The target was a DNA-damage-inducible protein D family protein from Bacteroidota.

Target sequence: MKAEEIKALFKKFEKAAQEVEGIECWSARELQTLLGYSQWRNFELIIQKAKVSCSSVGENIAYHFADVSKMVSIGSGAEKQIDDLLLTR

Starting binder sequence: SKEYIKMLIFAAVSKVPYKIFIKKARKKSKELEKLAKEFVEKLKKGELTDEDVEKIENALRKAQ

A model of the two together, with the target as the first chain:
């Protein structure tokens, strides 16, 4: 990749951040899209590896990862509840 | 590869340790850690160059 492409992607990650209770964080579902994963299961595996690695280096998992639920629209106009994860800055 | 580069970009934006994305590096993990640290720091400062990208891409390729 070229440095300009990397800088542009860096800006996209920064703009994807949202604030929850005064804490800047990212939705794993949105990160899935930014990273180009078409299937949640594949991205979820990467998140689980990140959690394990954070434990290995002594980071507090609860501080960096928070489980949440959100509602999404489905093609029939109905909504369903899905699981998501918030990753903090 | 591109996926590791994207994960390093996310490490630059967040507090996620960049080391979790290079953990599988074997023979030259100390050099890869140094280059990954420099990559993240330069990206945060807006100083990343094409040479910096080539260095980390080559190191990632050798770590396979």
């Amino acid at each position: 990749m070229k440095a300009e492409e990397i800088k542009a992607l860096f800006k996209k990650f920064e703009k994807a951040a949202q604030e929850v209770e005064g804490i800047e964080c990212w939705s794993a579902r949105e990160l899935q899209t930014l990273l180009g994963y078409s299937q949640w299961r594949n991205f979820e595996l990467i998140i689980q590896k990140a959690k394990v690695s954070c434990s290995s280096v002594g980071e507090n998992i609860a501080y960096h990862f928070a489980d949440v639920s959100k509602m999404v629209s489905i093609g029939s106009g109905a909504e369903k509840q899905i699981d998501d994860l918030l990753l903090t800055r | 590869s591109k996926e590791y580069i994207k994960m390093l970009i996310f490490a630059a934006v967040s507090k996620v340790p960049y080391k979790i994305f290079i953990k599988k590096a074997r023979k030259k993990s100390k050099e890869l850690e140094k280059l990954a640290k420099e990559f993240v720091e330069k990206l945060k400062k807006g100083e990343l160059t094409d040479e910096d990208v080539e260095k980390i891409e080559n190191a990632l390729r050798k770590a396979q």

All structures and changes in binding were computed, not measured.

For the binder replacement I5V, the model predicted unaltered binding to the target. In the binder's first helix, valine reached target M1 and I6 just as isoleucine had, suggesting that the extra methyl group mattered little. The starting sequence remained the template, the leading design from which each mutant was made and against which it was judged.

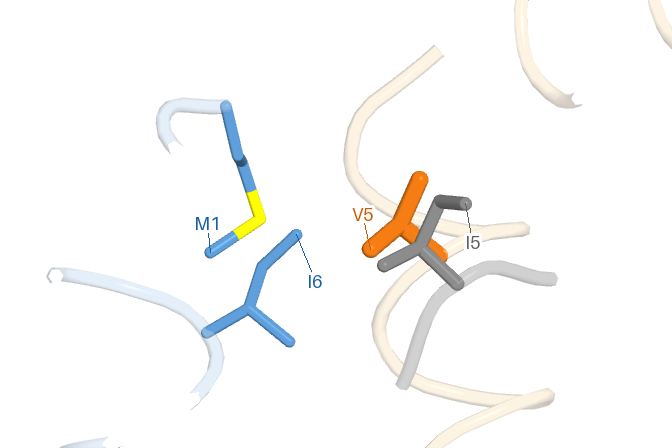
Binder I5V beside target M1 and I6, with the old side chain in gray, the new one in orange and target residues in blue. These views use one predicted model apiece and draw its polar contacts as dashes; the text counts only contacts that most of the models share.

With I5V/K15H, binding was expected to stay level with the template. At the start of the binder's second helix, K15 had rested against target R89. Histidine kept that contact, reached target H64 and F65, and hydrogen-bonded to the backbone of target T88. Meanwhile, binder F10 lost touch with target F13 and W26, which may have offset these gains.

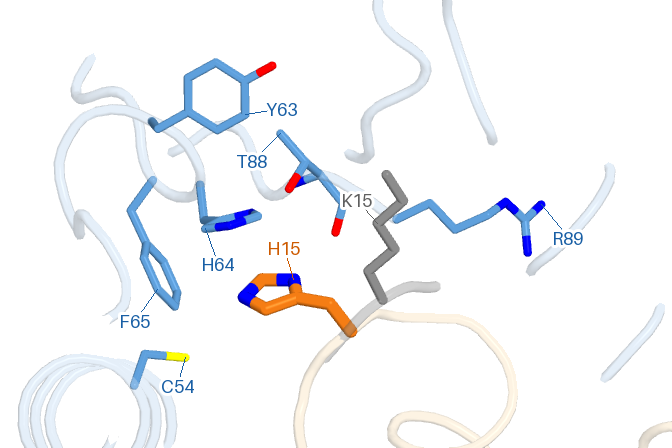
Binder K15H among target H64, F65, T88 and R89.

Computed against the template, P17W came out positive for binding. The proline, in the binder's second helix, had only grazed target E59, whereas tryptophan lay against target I46, A50 and L87. Covering this hydrophobic patch with a broad ring probably supplied the gain, perhaps helped by new contacts from binder V16 to target E59 and H64 and from binder K19 to target V57. This mutant became the template.

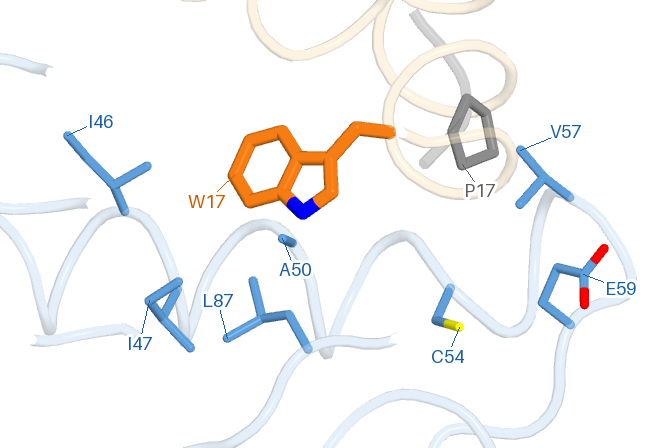
Binder P17W with target I46, A50, E59 and L87.

The prediction for I9K/K44E was impaired binding. In the first helix, binder I9 had nestled among target I6, L9, F10 and F13, but lysine reached neither phenylalanine. In the third helix, binder E44 retained little of the contact that K44 had made with target F10. Placing a charge in a hydrophobic cluster was a plausible cause, although the two replacements were not tested apart. Neither was kept.

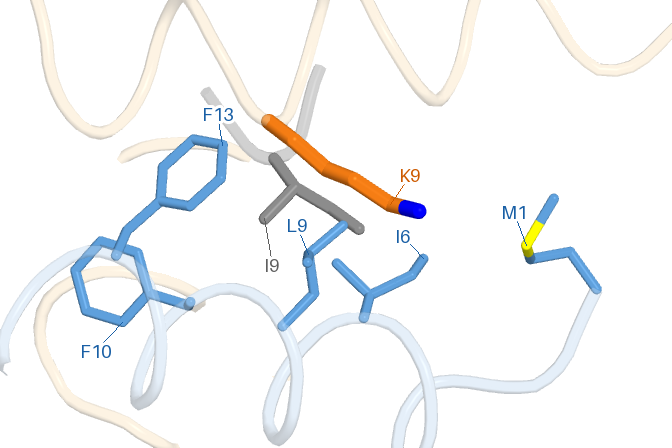
Binder I9K with target I6, L9, F10 and F13.

Once K19M/K23T was introduced, binding was expected to match that of the template. In the second helix, binder K19 had formed a salt bridge with target E59, and binder K23 had hydrogen-bonded to target S56. Methionine found no lasting partner, and threonine kept only a contact with target V57. These polar links seemed to contribute little, as often happens where water competes for the same groups. Both lysines stayed.

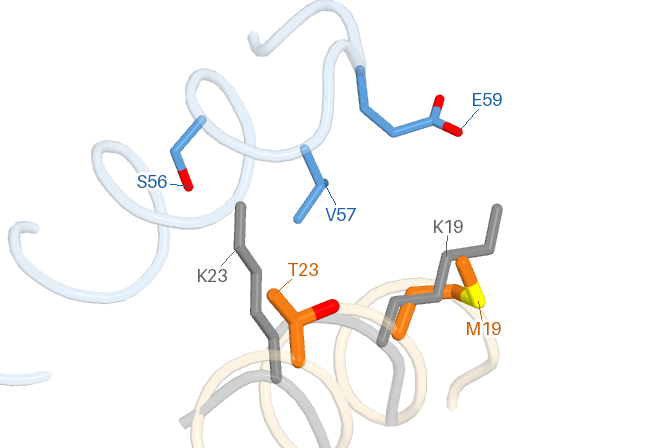
Binder K19M/K23T near target S56, V57 and E59.

The computed comparison of I20W/K23N with the template was flat. Binder I20, also in the second helix, had touched target A50, S53 and V57, and tryptophan still covered the first two. Binder N23 gave up the hydrogen bonds to target S56 and merely brushed target S53. Position 20 apparently had room for a larger hydrophobic side chain, but the pair was not adopted.

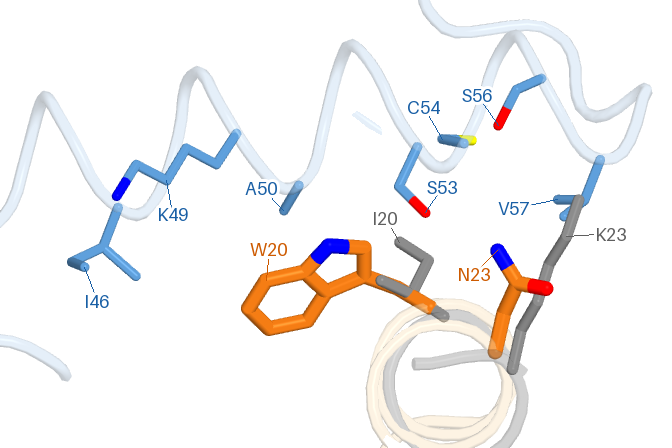
Binder I20W/K23N with target A50, S53, S56 and V57.

For K2V/I9W, the model returned weaker binding. Near the binder's N-terminus, valine lost the contact that K2 had made with target M1. Binder W9 still met target I6, L9 and F13, but exchanged target F10 for L35. The bulky ring may have fitted this cluster poorly, though the loss at position 2 could also have contributed. The template was unchanged.

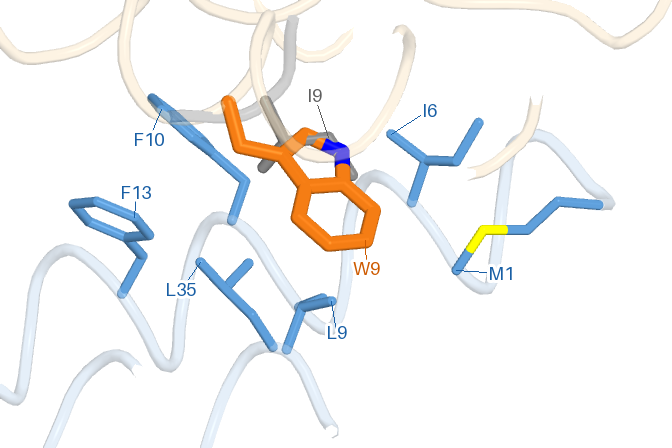
Binder I9W among target I6, L9, F10, F13 and L35.

In the K6F/V13I mutant, binding was expected to hold at the template's level. Binder F6 could not make the lysine's hydrogen bond to the backbone of target L35, but it added a nonpolar contact with target L9, possibly an even trade. Further along the first helix, binder I13 sat against target F10, F13 and W26 as valine had, and preserved the backbone hydrogen bond to target R89. Neither replacement was carried forward.

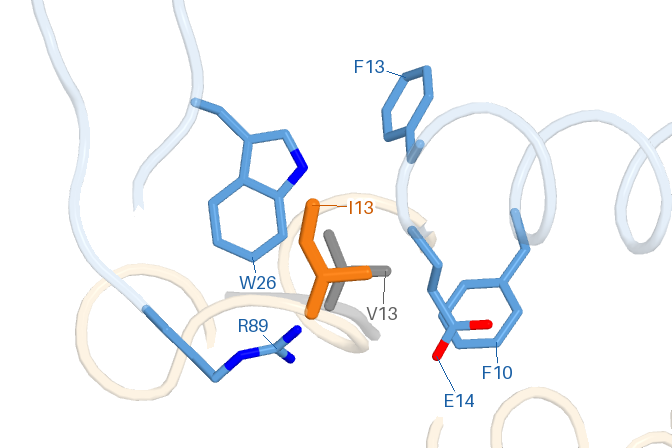
Binder V13I with target F10, F13, W26 and R89.

Set against the template, K23N alone was computed to be neutral for binding. Asparagine stayed in contact with target V57 but lost the hydrogen bonds to the side chain and backbone of target S56. This single replacement supported what the earlier pairs had suggested, that those bonds were dispensable. The template kept its lysine.

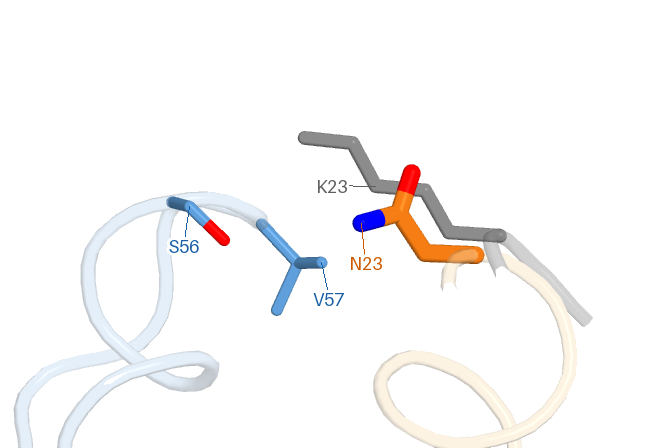
Binder K23N beside target S56 and V57.

Modelling F10Y/K44M gave essentially unaltered binding. In the first helix, binder F10 had lain among target F13, W26, L31 and L87, and tyrosine held all but L87, so the added hydroxyl seemed tolerable. Binder M44, like E44 before it, scarcely reached target F10. That hinted that losing this contact had not by itself caused the predicted decline with I9K/K44E. The template stood.

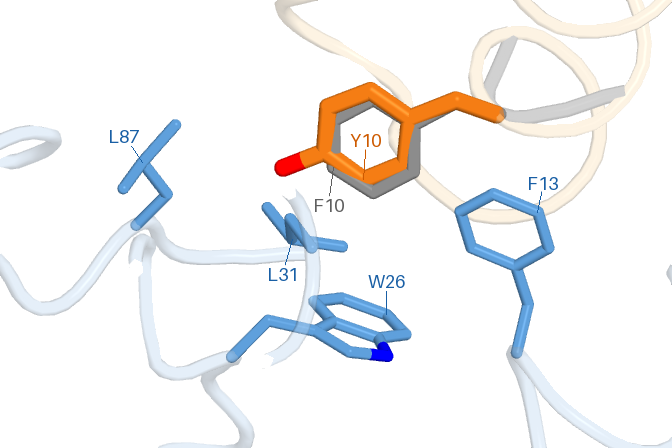
Binder F10Y with target F13, W26, L31 and L87.

With W17Y/V53K in place, expected binding remained about that of the template. Binder Y17 touched target A50 but no longer I46 or L87. In the fourth helix, binder K53 kept valine's contact with target I6, lost target A3 and hydrogen-bonded to the backbone of target M1. Either a smaller aromatic ring sufficed at position 17 or the new bond compensated for it. Binder W17 and V53 were retained.

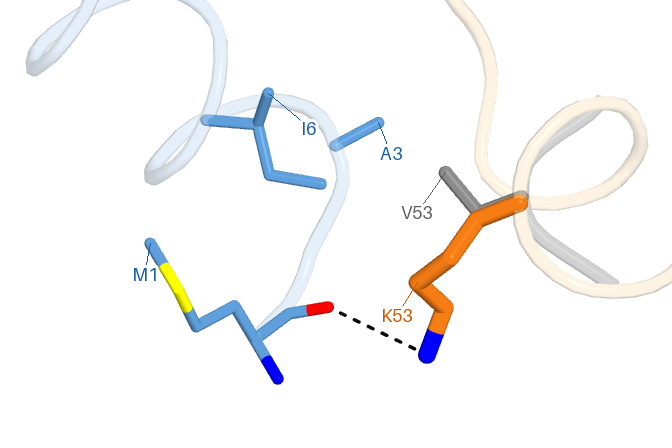
Binder V53K near target M1, A3 and I6.

The computed outcome of K15G relative to the template was flat. In this template, binder K15 made only glancing contact with target R89, and glycine did likewise. Since neither histidine earlier nor removal of the side chain had shifted the prediction appreciably, this side chain appeared to matter little. The glycine was not kept.

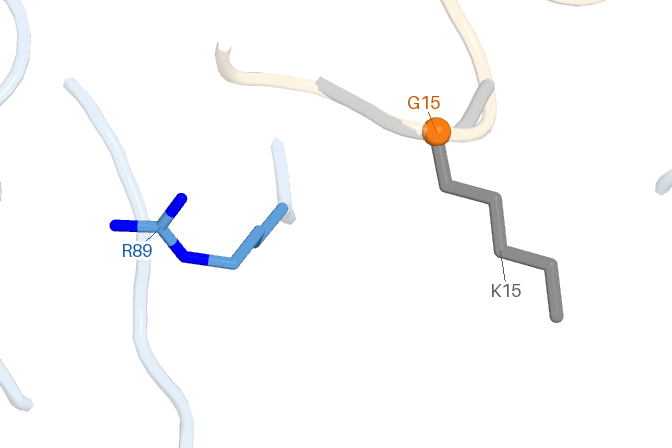
Binder K15G beside target R89.

For I9V/G46W, the model predicted improved binding. Binder V9 lost target I6 but remained against target L9, F10 and F13. In the loop after the third helix, binder G46 had hardly reached target K7, whereas tryptophan spread across target K7, F10 and K11. An indole ring can lie against both a phenyl ring and the hydrocarbon stems of lysines, making this new surface a plausible source of the gain, although neither replacement was tested alone. Both entered the template.

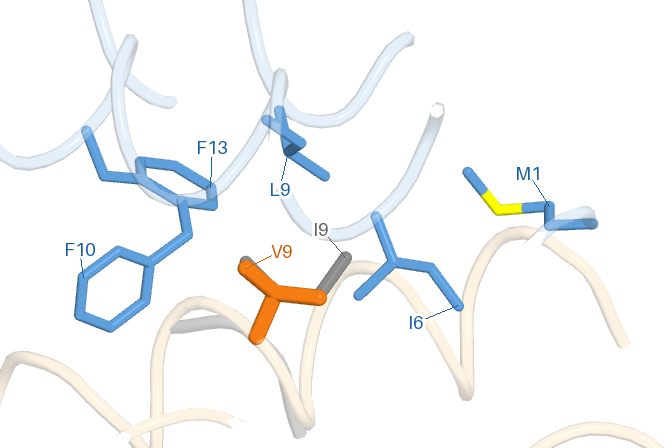
Binder I9V with target I6, L9, F10 and F13.

Once M7I/A12F was introduced, binding was expected to decrease relative to the template. In the first helix, binder M7 had reached target L35, Y37 and I46, while isoleucine only skimmed the first two. Binder F12 found no partner beyond target F10, which alanine already touched, and binder L43 lost its own contact with that ring. Backbone hydrogen bonds to target K7 and R89 also disappeared. Branching close to the backbone at position 7 or crowding at position 12 could have been responsible, and the pair was dropped.

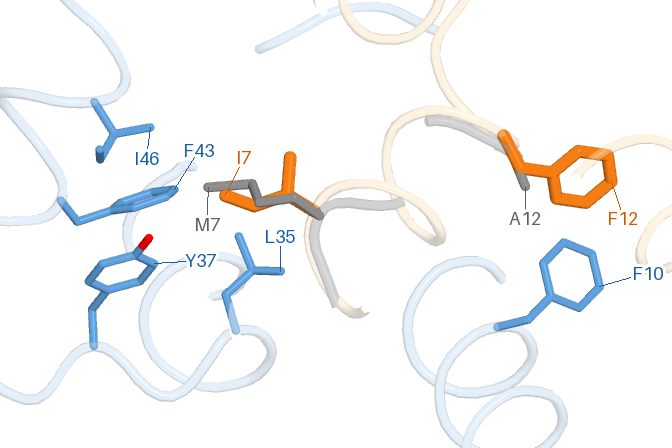
Binder M7I/A12F with target F10, L35, Y37 and I46.

Computed against the template, Y4L/M7L was positive for binding. Binder position 4, in the first helix, had no persistent contact with the target as either residue. Binder L7 let go of target Y37 but, unlike isoleucine, stayed against target L35 and I46. Elsewhere, binder V9 gained target I6 and binder W17 gained target L87. Leucine's shape may have seated the helix better, but the contacts did not reveal which replacement mattered. This mutant became the template.

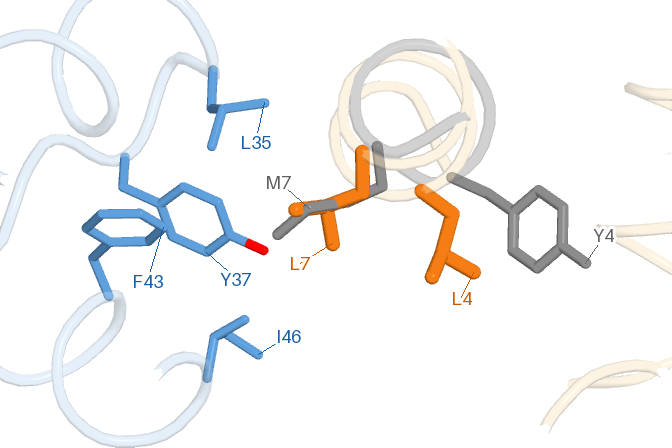
Binder Y4L/M7L with target L35, Y37, F43 and I46.

The prediction for K19R was unaltered binding. Arginine preserved the salt bridge with target E59 and added a hydrogen bond to the backbone of target V57, while binder V16 lost its contact with target E59. Neither removing polar links at position 19 nor adding one had made a clear difference, suggesting a peripheral role. The lysine stayed.

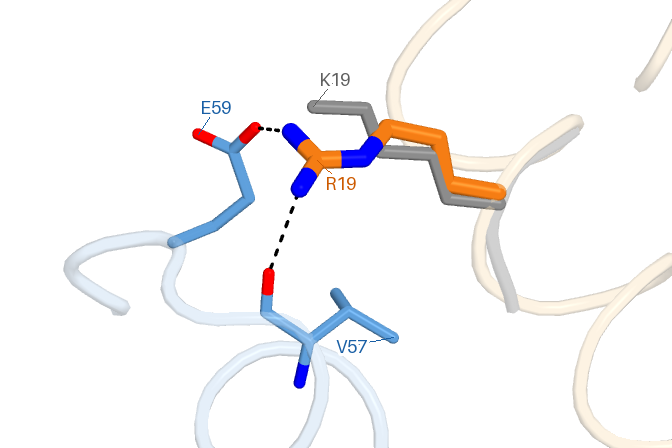
Binder K19R beside target V57 and E59.

With I20T, binding was expected to fall below that of the template. Binder I20 had rested on target A50 and S53, whereas threonine touched target S53 and C54 and no longer reached A50. The tryptophan tolerated earlier had kept that alanine covered, so the likely cost was putting a small polar residue where a larger nonpolar surface was needed. Isoleucine was retained.

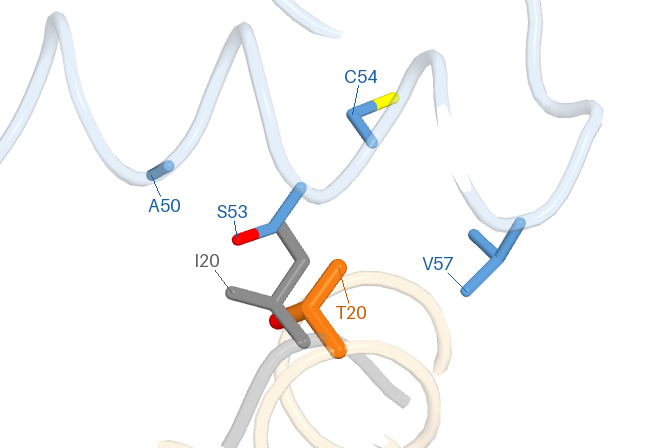
Binder I20T with target A50, S53 and C54.

The best design overall carried Y4L/M7L/I9V/P17W/G46W. It was predicted to bind far better than the starting binder, and its interface was modelled with confidence.

Final binder sequence: SKELIKLLVFAAVSKVWYKIFIKKARKKSKELEKLAKEFVEKLKKWELTDEDVEKIENALRKAQ

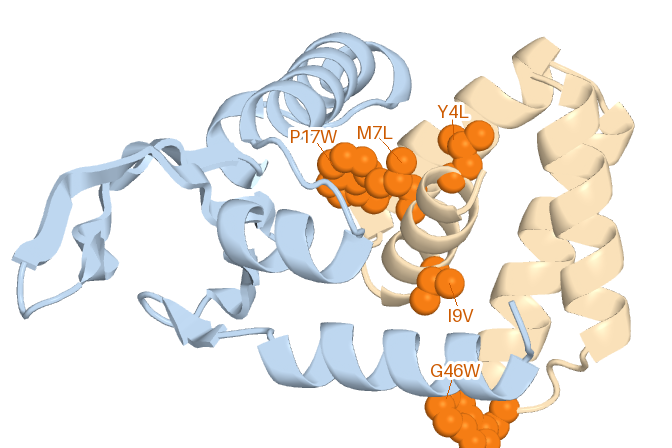
The whole final complex, with the target in pale blue, the binder in pale orange and the side chains of Y4L/M7L/I9V/P17W/G46W as orange spheres.

Taken together, the predictions favored well-fitted hydrophobic side chains. In the binder's first helix, these were leucine at position 7 against target L35 and I46, a compact aliphatic residue at 9 against target I6, L9, F10 and F13, an aromatic ring at 10 against target F13, W26 and L31, and valine or isoleucine at 13. In the second helix, they favored an aromatic residue at 17, where tryptophan spanned target I46, A50 and L87, and a sizeable nonpolar residue at 20 over target A50. Binder W46, which arrived together with V9, covered target K7, F10 and K11, while the unvaried binder residues F39, L43 and L48 gathered around target I6.

Polar side-chain contacts at binder positions 15, 19 and 23 made little predicted difference. The clearest thing to avoid was a small polar residue at 20. Lysine or tryptophan at 9, and isoleucine at 7 combined with phenylalanine at 12, were also disfavored by the predictions, though that evidence came only from double mutants.